Designing a minibinder for the Achromobacter head-tail adaptor protein

The surface we will look at belongs to the head-tail adaptor protein of Achromobacter. The patch covered by the binder consisted mostly of loops, with a few strand residues alongside, and it mixed hydrophobic side chains with aspartates and arginines. The binder was a helical miniprotein of 64 residues. Every structure and binding effect described here was computed, and none was measured.

Target sequence: MLAYRLRHRVAIEELSTVRGSDGRVETWQALALDSDTVFDSVPAEVLTGPGREVIASGAPQESGVARVAIRWFPISDERLGRCRIVWNGRAYRIESVETDRTARQEWRFRAVADKGRGV

Starting binder sequence: SLSKEQIEEIKREFRFEQEIHQRIQKRILELYEEGNIEEIEKKKKLFSEDPKFQEMFDAIEALQ

In silico complex, binder last:
Amino acid sequence: MLAYRLRHRVAIEELSTVRGSDGRVETWQALALDSDTVFDSVPAEVLTGPGREVIASGAPQESGVARVAIRWFPISDERLGRCRIVWNGRAYRIESVETDRTARQEWRFRAVADKGRGV
Amino acid sequence: SLSKEQIEEIKREFRFEQEIHQRIQKRILELYEEGNIEEIEKKKKLFSEDPKFQEMFDAIEALQ
């Protein structure tokens, strides 16, 4: 993993269930392995699809697809697959999680922005 | 426990580029300097599958 490619910052969030007065409420919280290891702002490579034409004058691509890479951490791919990525103020649902098979240097994600929110 | 010279040697041998790893390393070295065995074992367990941290733990233990 070459550090110069990690020019963006992302948050990795995990669903947490909290008991409220009306029963269980799910909230997104920053992924944390312990008090010193919190993924609220992690250097990342973020590559959007051909959507470099995201402009006001043209029809924007639908919900952008982002490919995200971060440095490897000892987290299972199953746990990461239940997380979401927050980048540039938008939430991206993770569709796949892969790791570098040989060196475990990075986690790679394919994620899709939530279409449910218009402006 | 580790001397300041040994701490600097470990930092030079095990360089991390990301702030999150640097913070974890700093905390680990502080725990060794304090002799806080319980917290050291918790960190070892958390990062037991991380080969870079495992190598660092081994190097520190070899200095004792």
């Amino acid at each position: 993993m070459l550090a110069y490619r990690l020019r963006h910052r992302v948050a990795i969030e995990e669903l947490s269930t909290v008991r409220g007065s009306d029963g269980r409420v799910e909230t997104w919280q920053a992924l944390a392995l312990d008090s010193d290891t919190v993924f609220d702002s992690v250097p990342a490579e973020v590559l959007t699809g051909p959507g470099r034409e995201v402009i006001a004058s043209g029809a924007p691509q639908e919900s952008g697809v982002a490919r995200v890479a971060i440095r490897w951490f000892p987290i299972s791919d199953e746990r990461l697959g239940r997380c979401r990525i927050v980048w540039n103020g938008r939430a991206y649902r993770i569709e796949s999680v892969e790791t570098d098979r040989t060196a475990r240097q990075e986690w790679r994600f394919r994620a899709v922005a939530d279409k449910g929110r218009g402006v | 426990s580790l001397s300041k010279e040994q701490i600097e040697e470990i930092k030079r041998e095990f360089r991390f580029e990301q702030e999150i790893h640097q913070r974890i390393q700093k905390r680990i070295l502080e725990l060794y300097e304090e002799g806080n065995i319980e917290e050291i074992e918790k960190k070892k367990k958390l990062f037991s599958e991380d080969p870079k941290f495992q190598e660092m733990f081994d190097a520190i233990e070899a200095l004792q």

In the starting model, the binder met the target mainly through its second and third helices and the loop leading into the second. Each swap was made on the best design so far and judged against it.

Design 1. We began with Ile24Met, in the binder's second helix, where isoleucine rested against the target's Thr37. The predicted effect on affinity was detrimental. The model could not place the variant reliably, so there were no new contacts to inspect. A stiff, branched isoleucine may have suited this spot better than a long, flexible methionine. The starting design stayed.

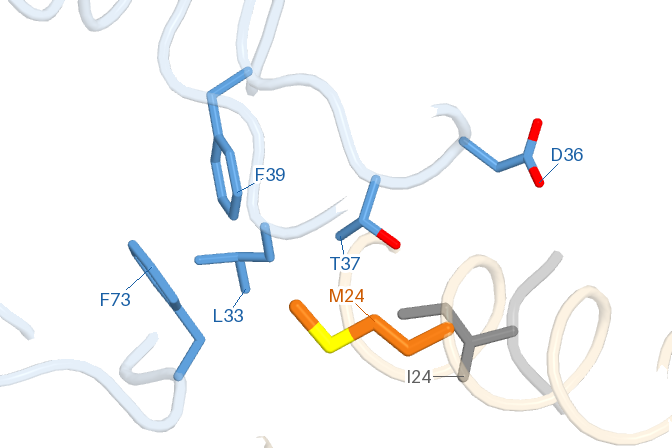
Ile24Met near target Leu33, Thr37 and Phe73, with the old side chain in gray, the new one in orange and target residues in blue. Each close-up shows one of several predicted models, with close polar atoms joined by dashes; only those that persist from model to model count as bonds in the text.

Design 2. One helical turn earlier, Ile20Trp replaced an isoleucine that lay against the ring of target Phe73. The change seemed to hurt predicted binding, and it was dropped. No dependable bound arrangement emerged. Tryptophan offers more hydrophobic surface, but its broad, rigid ring may have been the wrong shape here.

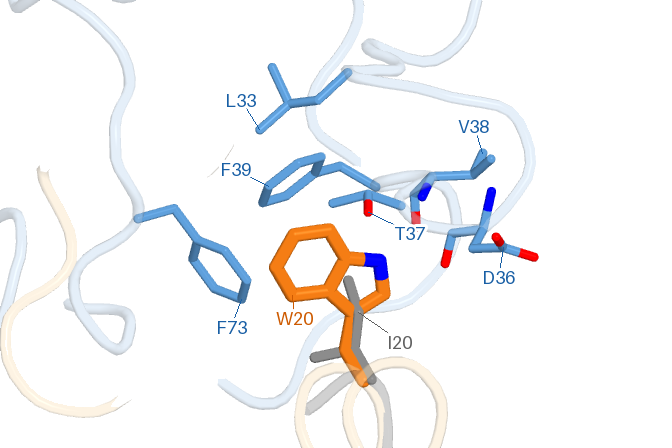
Ile20Trp laid onto the earlier design's pose, near target Thr37, Phe39 and Phe73.

Design 3. In the third helix, Phe47Met replaced a phenylalanine that leaned on target Pro74. It would seem that this left modelled affinity lower, and phenylalanine stayed. The variant's position on the target was uncertain. Aromatic rings often stack well against proline, and methionine presumably could not supply the same flat face.

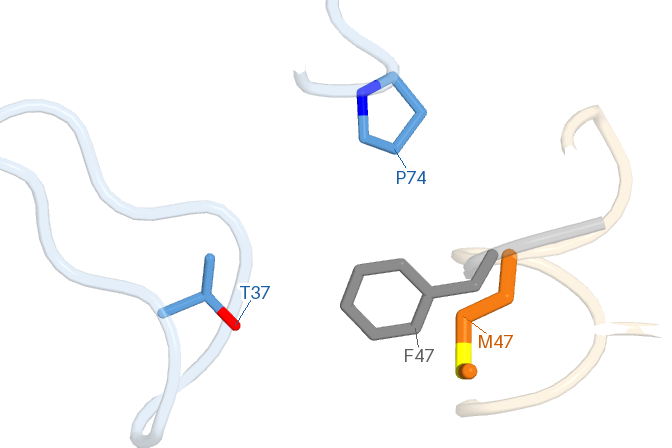
Phe47Met overlaid on the earlier pose, with target Thr37 and Pro74.

Design 4. Phe47Tyr added a hydroxyl to that same ring beside target Pro74. Here, note that computed binding went down, so the swap was discarded. Again the complex was too uncertain to read. Being aromatic was apparently not enough, perhaps because a hydroxyl needs both extra room and a hydrogen-bonding partner.

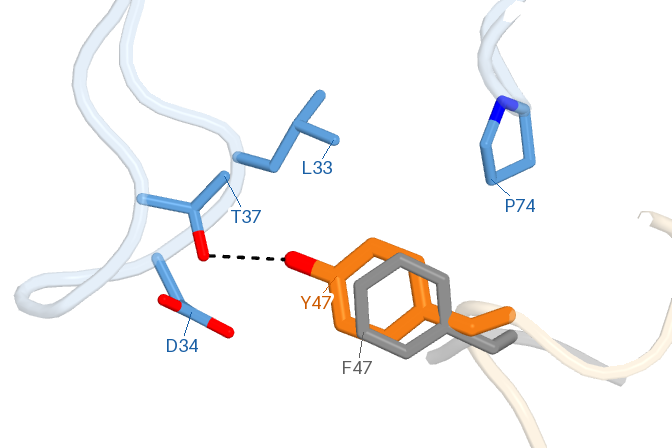
Phe47Tyr with target Leu33, Asp34, Thr37 and Pro74.

Design 5. Glu33Arg reversed a charge on the binder's second helix, at a position with no consistent contact with the target. The prediction flagged it as probably looser than the best design so far, and it was not kept. The binder no longer had a well-defined placement, which the contacts did not explain. If so remote a swap could unsettle it, the starting interface may have been marginal, a reason to hold the preceding explanations lightly.

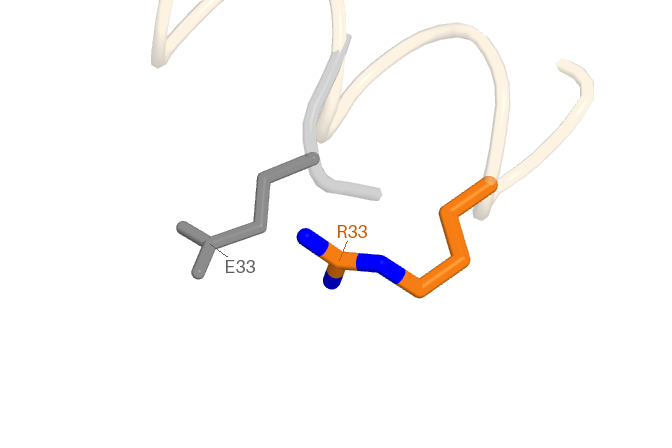
Glu33Arg laid onto the earlier pose, with no target residue near enough to draw.

Design 6. In the loop after the third helix, Glu49Asn shortened and neutralized a glutamate that only grazed target Trp72 and Arg104. The expected effect on affinity was unfavorable, and glutamate remained. The model gave no trustworthy complex. Even without close contact, the negative charge may have provided a useful attraction to that arginine.

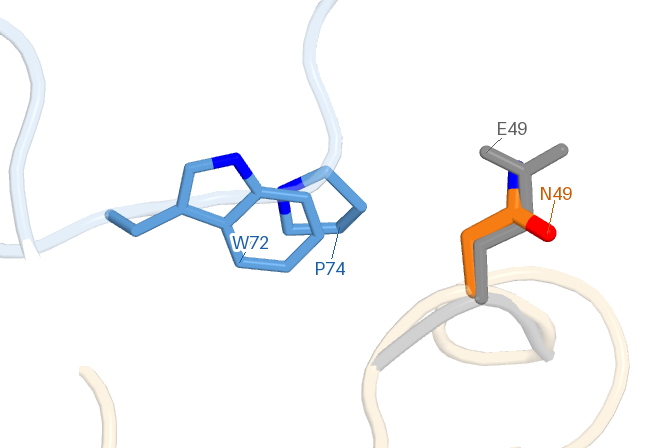
Glu49Asn superimposed on the earlier pose, beside target Trp72 and Pro74.

Design 7. Ile20Val trimmed one carbon from the second-helix isoleucine that touched target Phe73. In the calculation, the change seemed to hurt, and it was set aside. The variant could not be positioned with confidence. With both a larger and a smaller side chain faring worse, isoleucine plausibly had the reach this site needed without excess bulk.

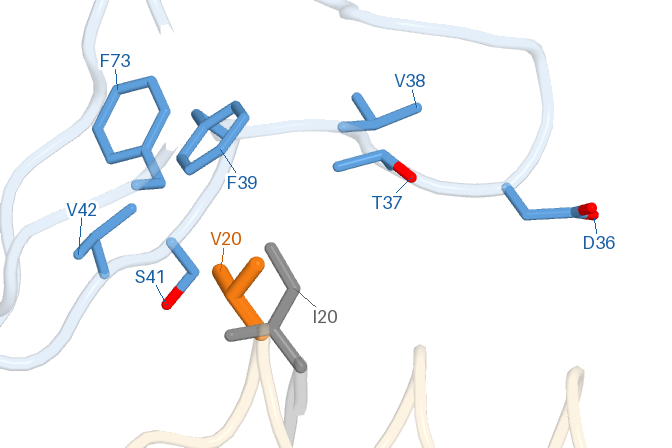
Ile20Val among target residues including Phe39, Val42 and Phe73.

Design 8. Leu46Asp put an acid into the third helix, where leucine had nestled against target Leu33 and Asp34. This appeared to leave predicted affinity lower, so the starting design still stood. No reliable binding mode was found. The likely cost was the loss of hydrophobic contact, possibly compounded by repulsion from target Asp34.

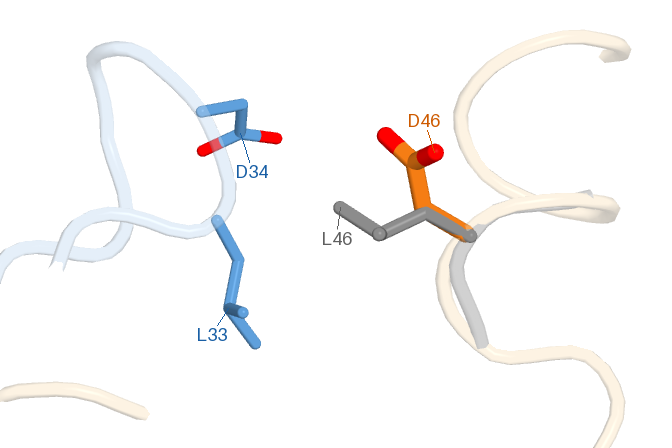
Leu46Asp overlaid on the earlier pose, next to target Leu33 and Asp34.

Design 9. In the loop before the second helix, Glu17Asp shortened an acidic side chain that just brushed target Ala3. Predicted binding went up, and this became the best design so far. The aspartate lightly touched both Ala3 and Arg71 of the target, while elsewhere binder Arg27 lost its salt bridge to target Asp36. A negative charge held near Arg71 may have helped, or aspartate may have steadied the loop, but such faint contacts did not settle the matter.

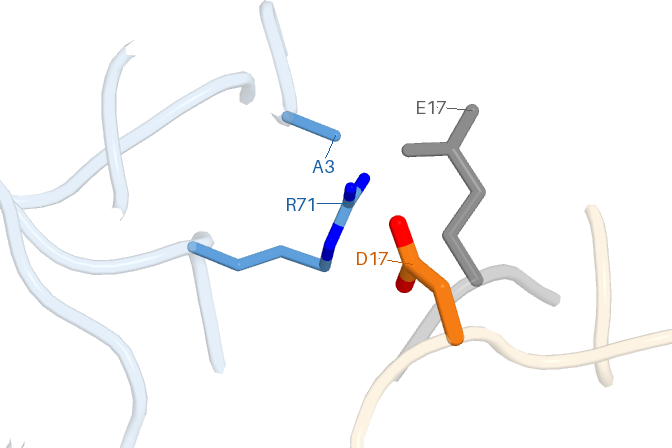
Glu17Asp with target Ala3 and Arg71.

Design 10. Next door, with Asp17 now in place, Gln18Asn shortened a glutamine that lay across target Pro43 and Arg71. The model flagged this as probably looser than the best design so far, and glutamine was retained. The variant had no convincing position on the target. Asparagine kept the amide but perhaps could not present it at the same distance.

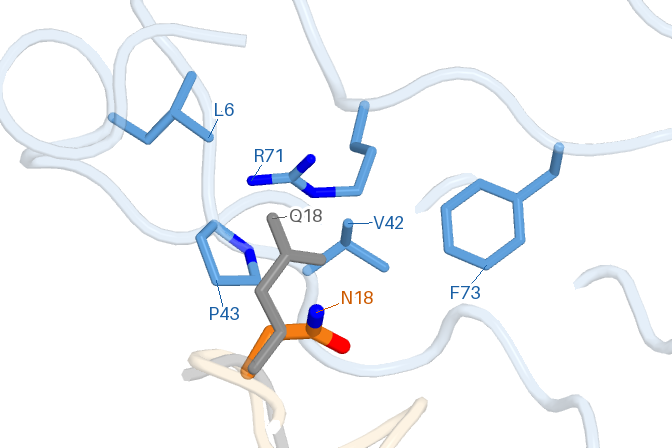
Gln18Asn laid onto the earlier pose, near target Leu6, Pro43 and Arg71.

Design 11. In the second helix, His21Gln replaced a histidine that pressed against target Arg71 and Phe73. The predicted effect on affinity was strongly beneficial, and Gln21 was carried forward with Asp17. Glutamine touched the same two residues, and the new contacts appeared elsewhere: binder Ile20 reached target Val42, and binder Asp50 formed a salt bridge with target Arg71. One reading is that a slim, flexible amide fitted beside the arginine more comfortably than a rigid ring.

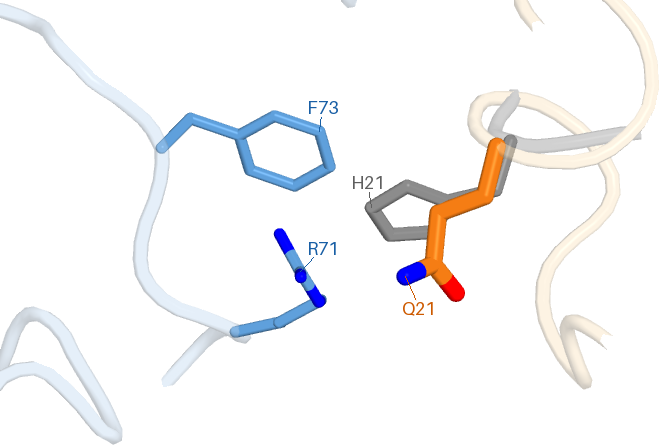
His21Gln beside target Arg71 and Phe73.

Design 12. In the fourth helix, Lys52Glu reversed the charge of a lysine that had no lasting contact with the target. The change seemed to help modelled binding, and it joined Asp17 and Gln21 in the best design so far. The new glutamate made a salt bridge to target Arg71. Exchanging a like charge for an opposite one near that arginine was the probable source of the gain.

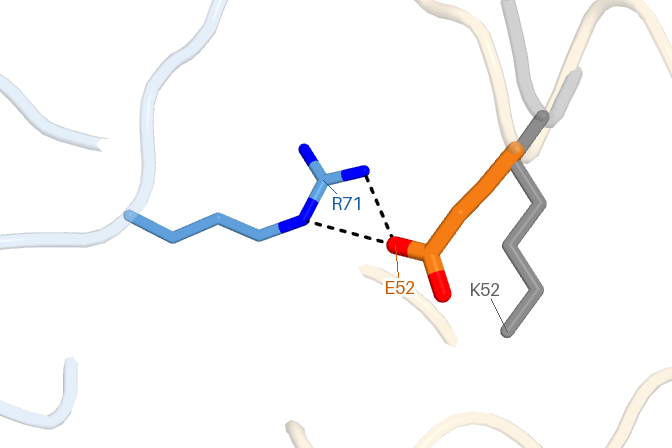
Lys52Glu with target Arg71.

Design 13. Asp50Val put a small hydrophobic residue in place of the loop aspartate that paired with target Arg71. It would seem that this left computed affinity far lower, and the swap was rejected. Valine found contact with target Pro74, but the salt bridge was gone. Binder Gln21 and Glu49 also stopped packing against target Arg71 and Arg104, respectively, and binder Arg23 lost a salt bridge to target Asp40. Such scattered losses suggested that the aspartate helped hold the whole binder in register.

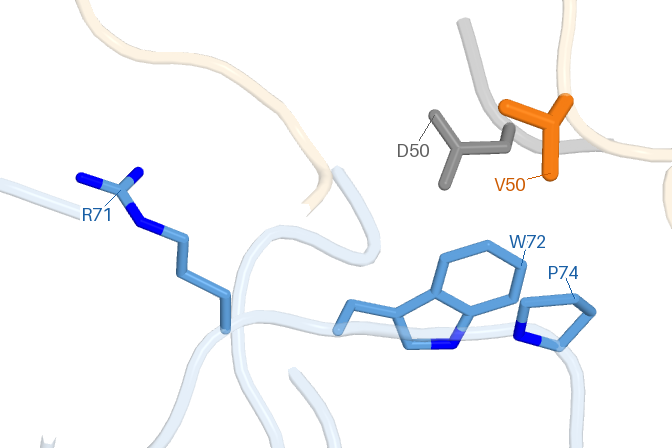
Asp50Val with target Arg71, Trp72 and Pro74.

Design 14. In the same loop, Glu49Leu replaced a glutamate that by now lay along target Arg104 and formed a salt bridge with it. Predicted binding went down sharply, so glutamate stayed. Leucine only skimmed target Trp72 and Arg104. Since polar asparagine and hydrophobic leucine had both lost ground here, the negative charge was probably what counted.

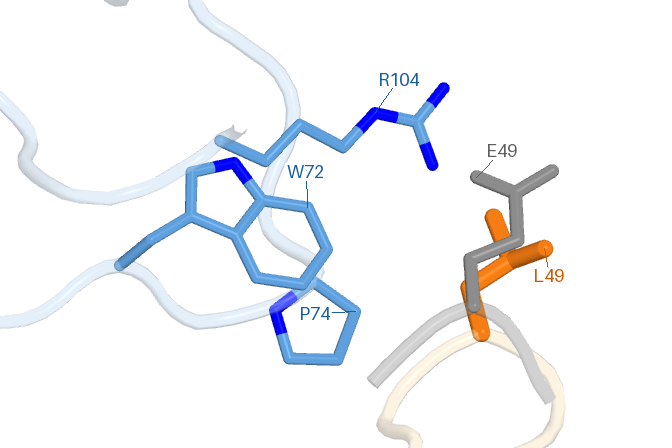
Glu49Leu near target Trp72, Pro74 and Arg104.

Design 15. Gln18Leu exchanged the loop glutamine resting on target Pro43 and Arg71 for a nonpolar side chain. The prediction marked it as probably looser than the best design so far, and it went no further. Leucine kept both contacts and even added target Leu6. However, binder Arg23 lost its salt bridge to target Asp40, and binder Glu49 no longer lay snugly against target Arg104. The local gain may have shifted the binder at the expense of those contacts. Taken with the asparagine result, this suggested that both glutamine's length and its polar tip mattered.

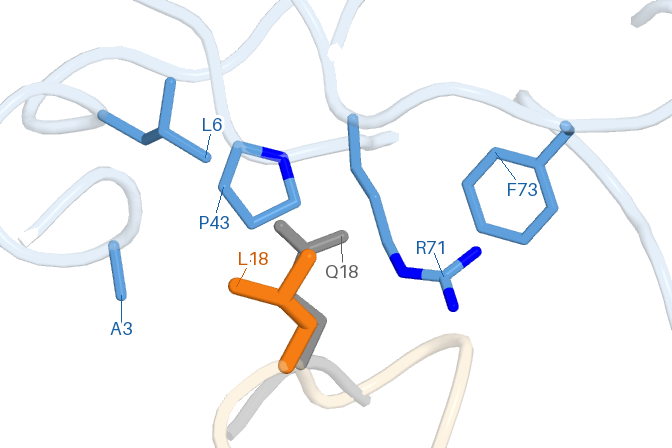
Gln18Leu among target residues including Leu6, Pro43 and Arg71.

Design 16. Back in the third helix, Leu46His replaced the leucine that sat against target Leu33. The computed effect on affinity was strongly detrimental, and leucine was kept. The model could no longer settle on a bound arrangement. Histidine and aspartate are both more polar than leucine, so their shared problem was probably the loss of a well-fitting hydrophobic contact.

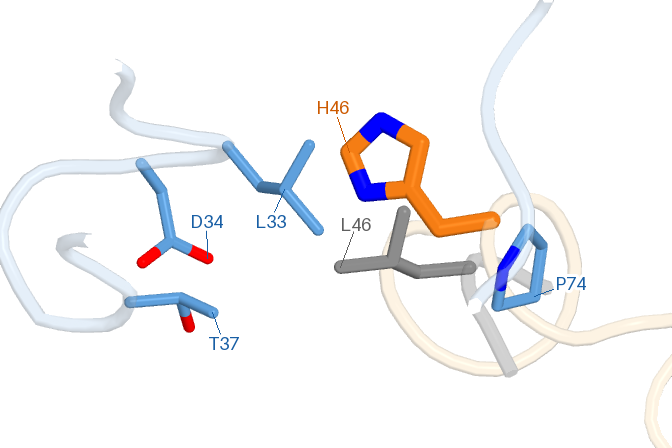
Leu46His with target Leu33, Asp34, Thr37 and Pro74.

Design 17. Gln21His restored the original histidine in the second helix, where glutamine was in contact with target Arg71. The change seemed to hurt predicted binding badly, and glutamine stayed. Yet histidine touched both Arg71 and Phe73 of the target, and even made a hydrogen bond to the arginine. The contacts did not explain this result, although the preference agreed with design 11 and held with binder Glu52 present.

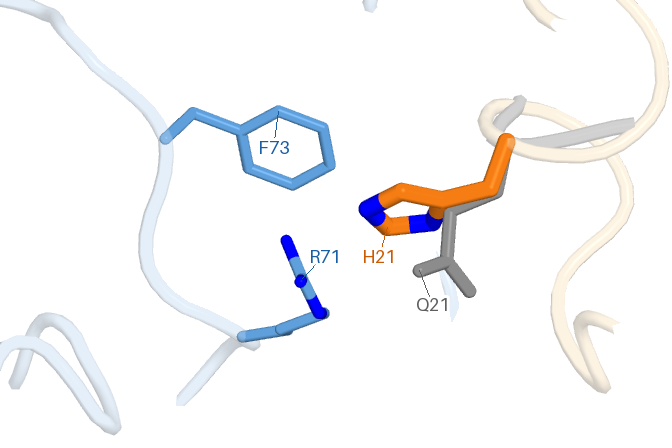
Gln21His next to target Arg71 and Phe73.

The best design overall was therefore design 12, carrying Glu17Asp+His21Gln+Lys52Glu. It was predicted to bind far better than the starting design, and its interface was modelled with confidence.

Final binder sequence: SLSKEQIEEIKREFRFDQEIQQRIQKRILELYEEGNIEEIEKKKKLFSEDPEFQEMFDAIEALQ

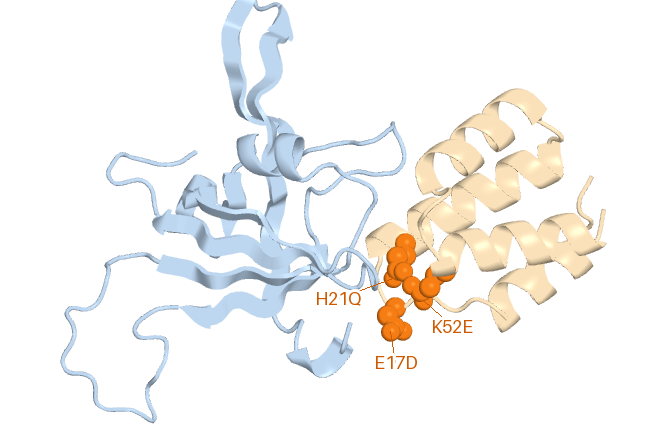
The whole final complex, with the target in pale blue, the binder in pale orange and the side chains changed by Glu17Asp+His21Gln+Lys52Glu as orange spheres.

So what did this target want from a binder? The predictions favored acidic side chains facing its arginines: binder Asp50 and Glu52 at target Arg71, and binder Glu49 at target Arg104. Around Arg71 they also favored glutamine at binder positions 18 and 21, with an especially large advantage over histidine at 21, and aspartate over glutamate at 17. Further salt bridges joined binder Glu19 to target Arg9, binder Arg23 to target Asp40, and binder Lys43 to target Asp34 and Asp36, although no swap tested their worth.

Among these charges, the predictions favored hydrophobic side chains of particular shapes: binder Ile20 against target Phe39, Val42 and Phe73, Ile24 against target Thr37, Leu46 against target Leu33, and Phe47 against target Pro74. The evidence was firmest for Leu46, since the others were varied only in the possibly fragile starting design. The changes to avoid, by these predictions, were resizing those hydrophobic residues, making binder position 46 polar, returning histidine to position 21, and giving up the negative charge at 49 or 50.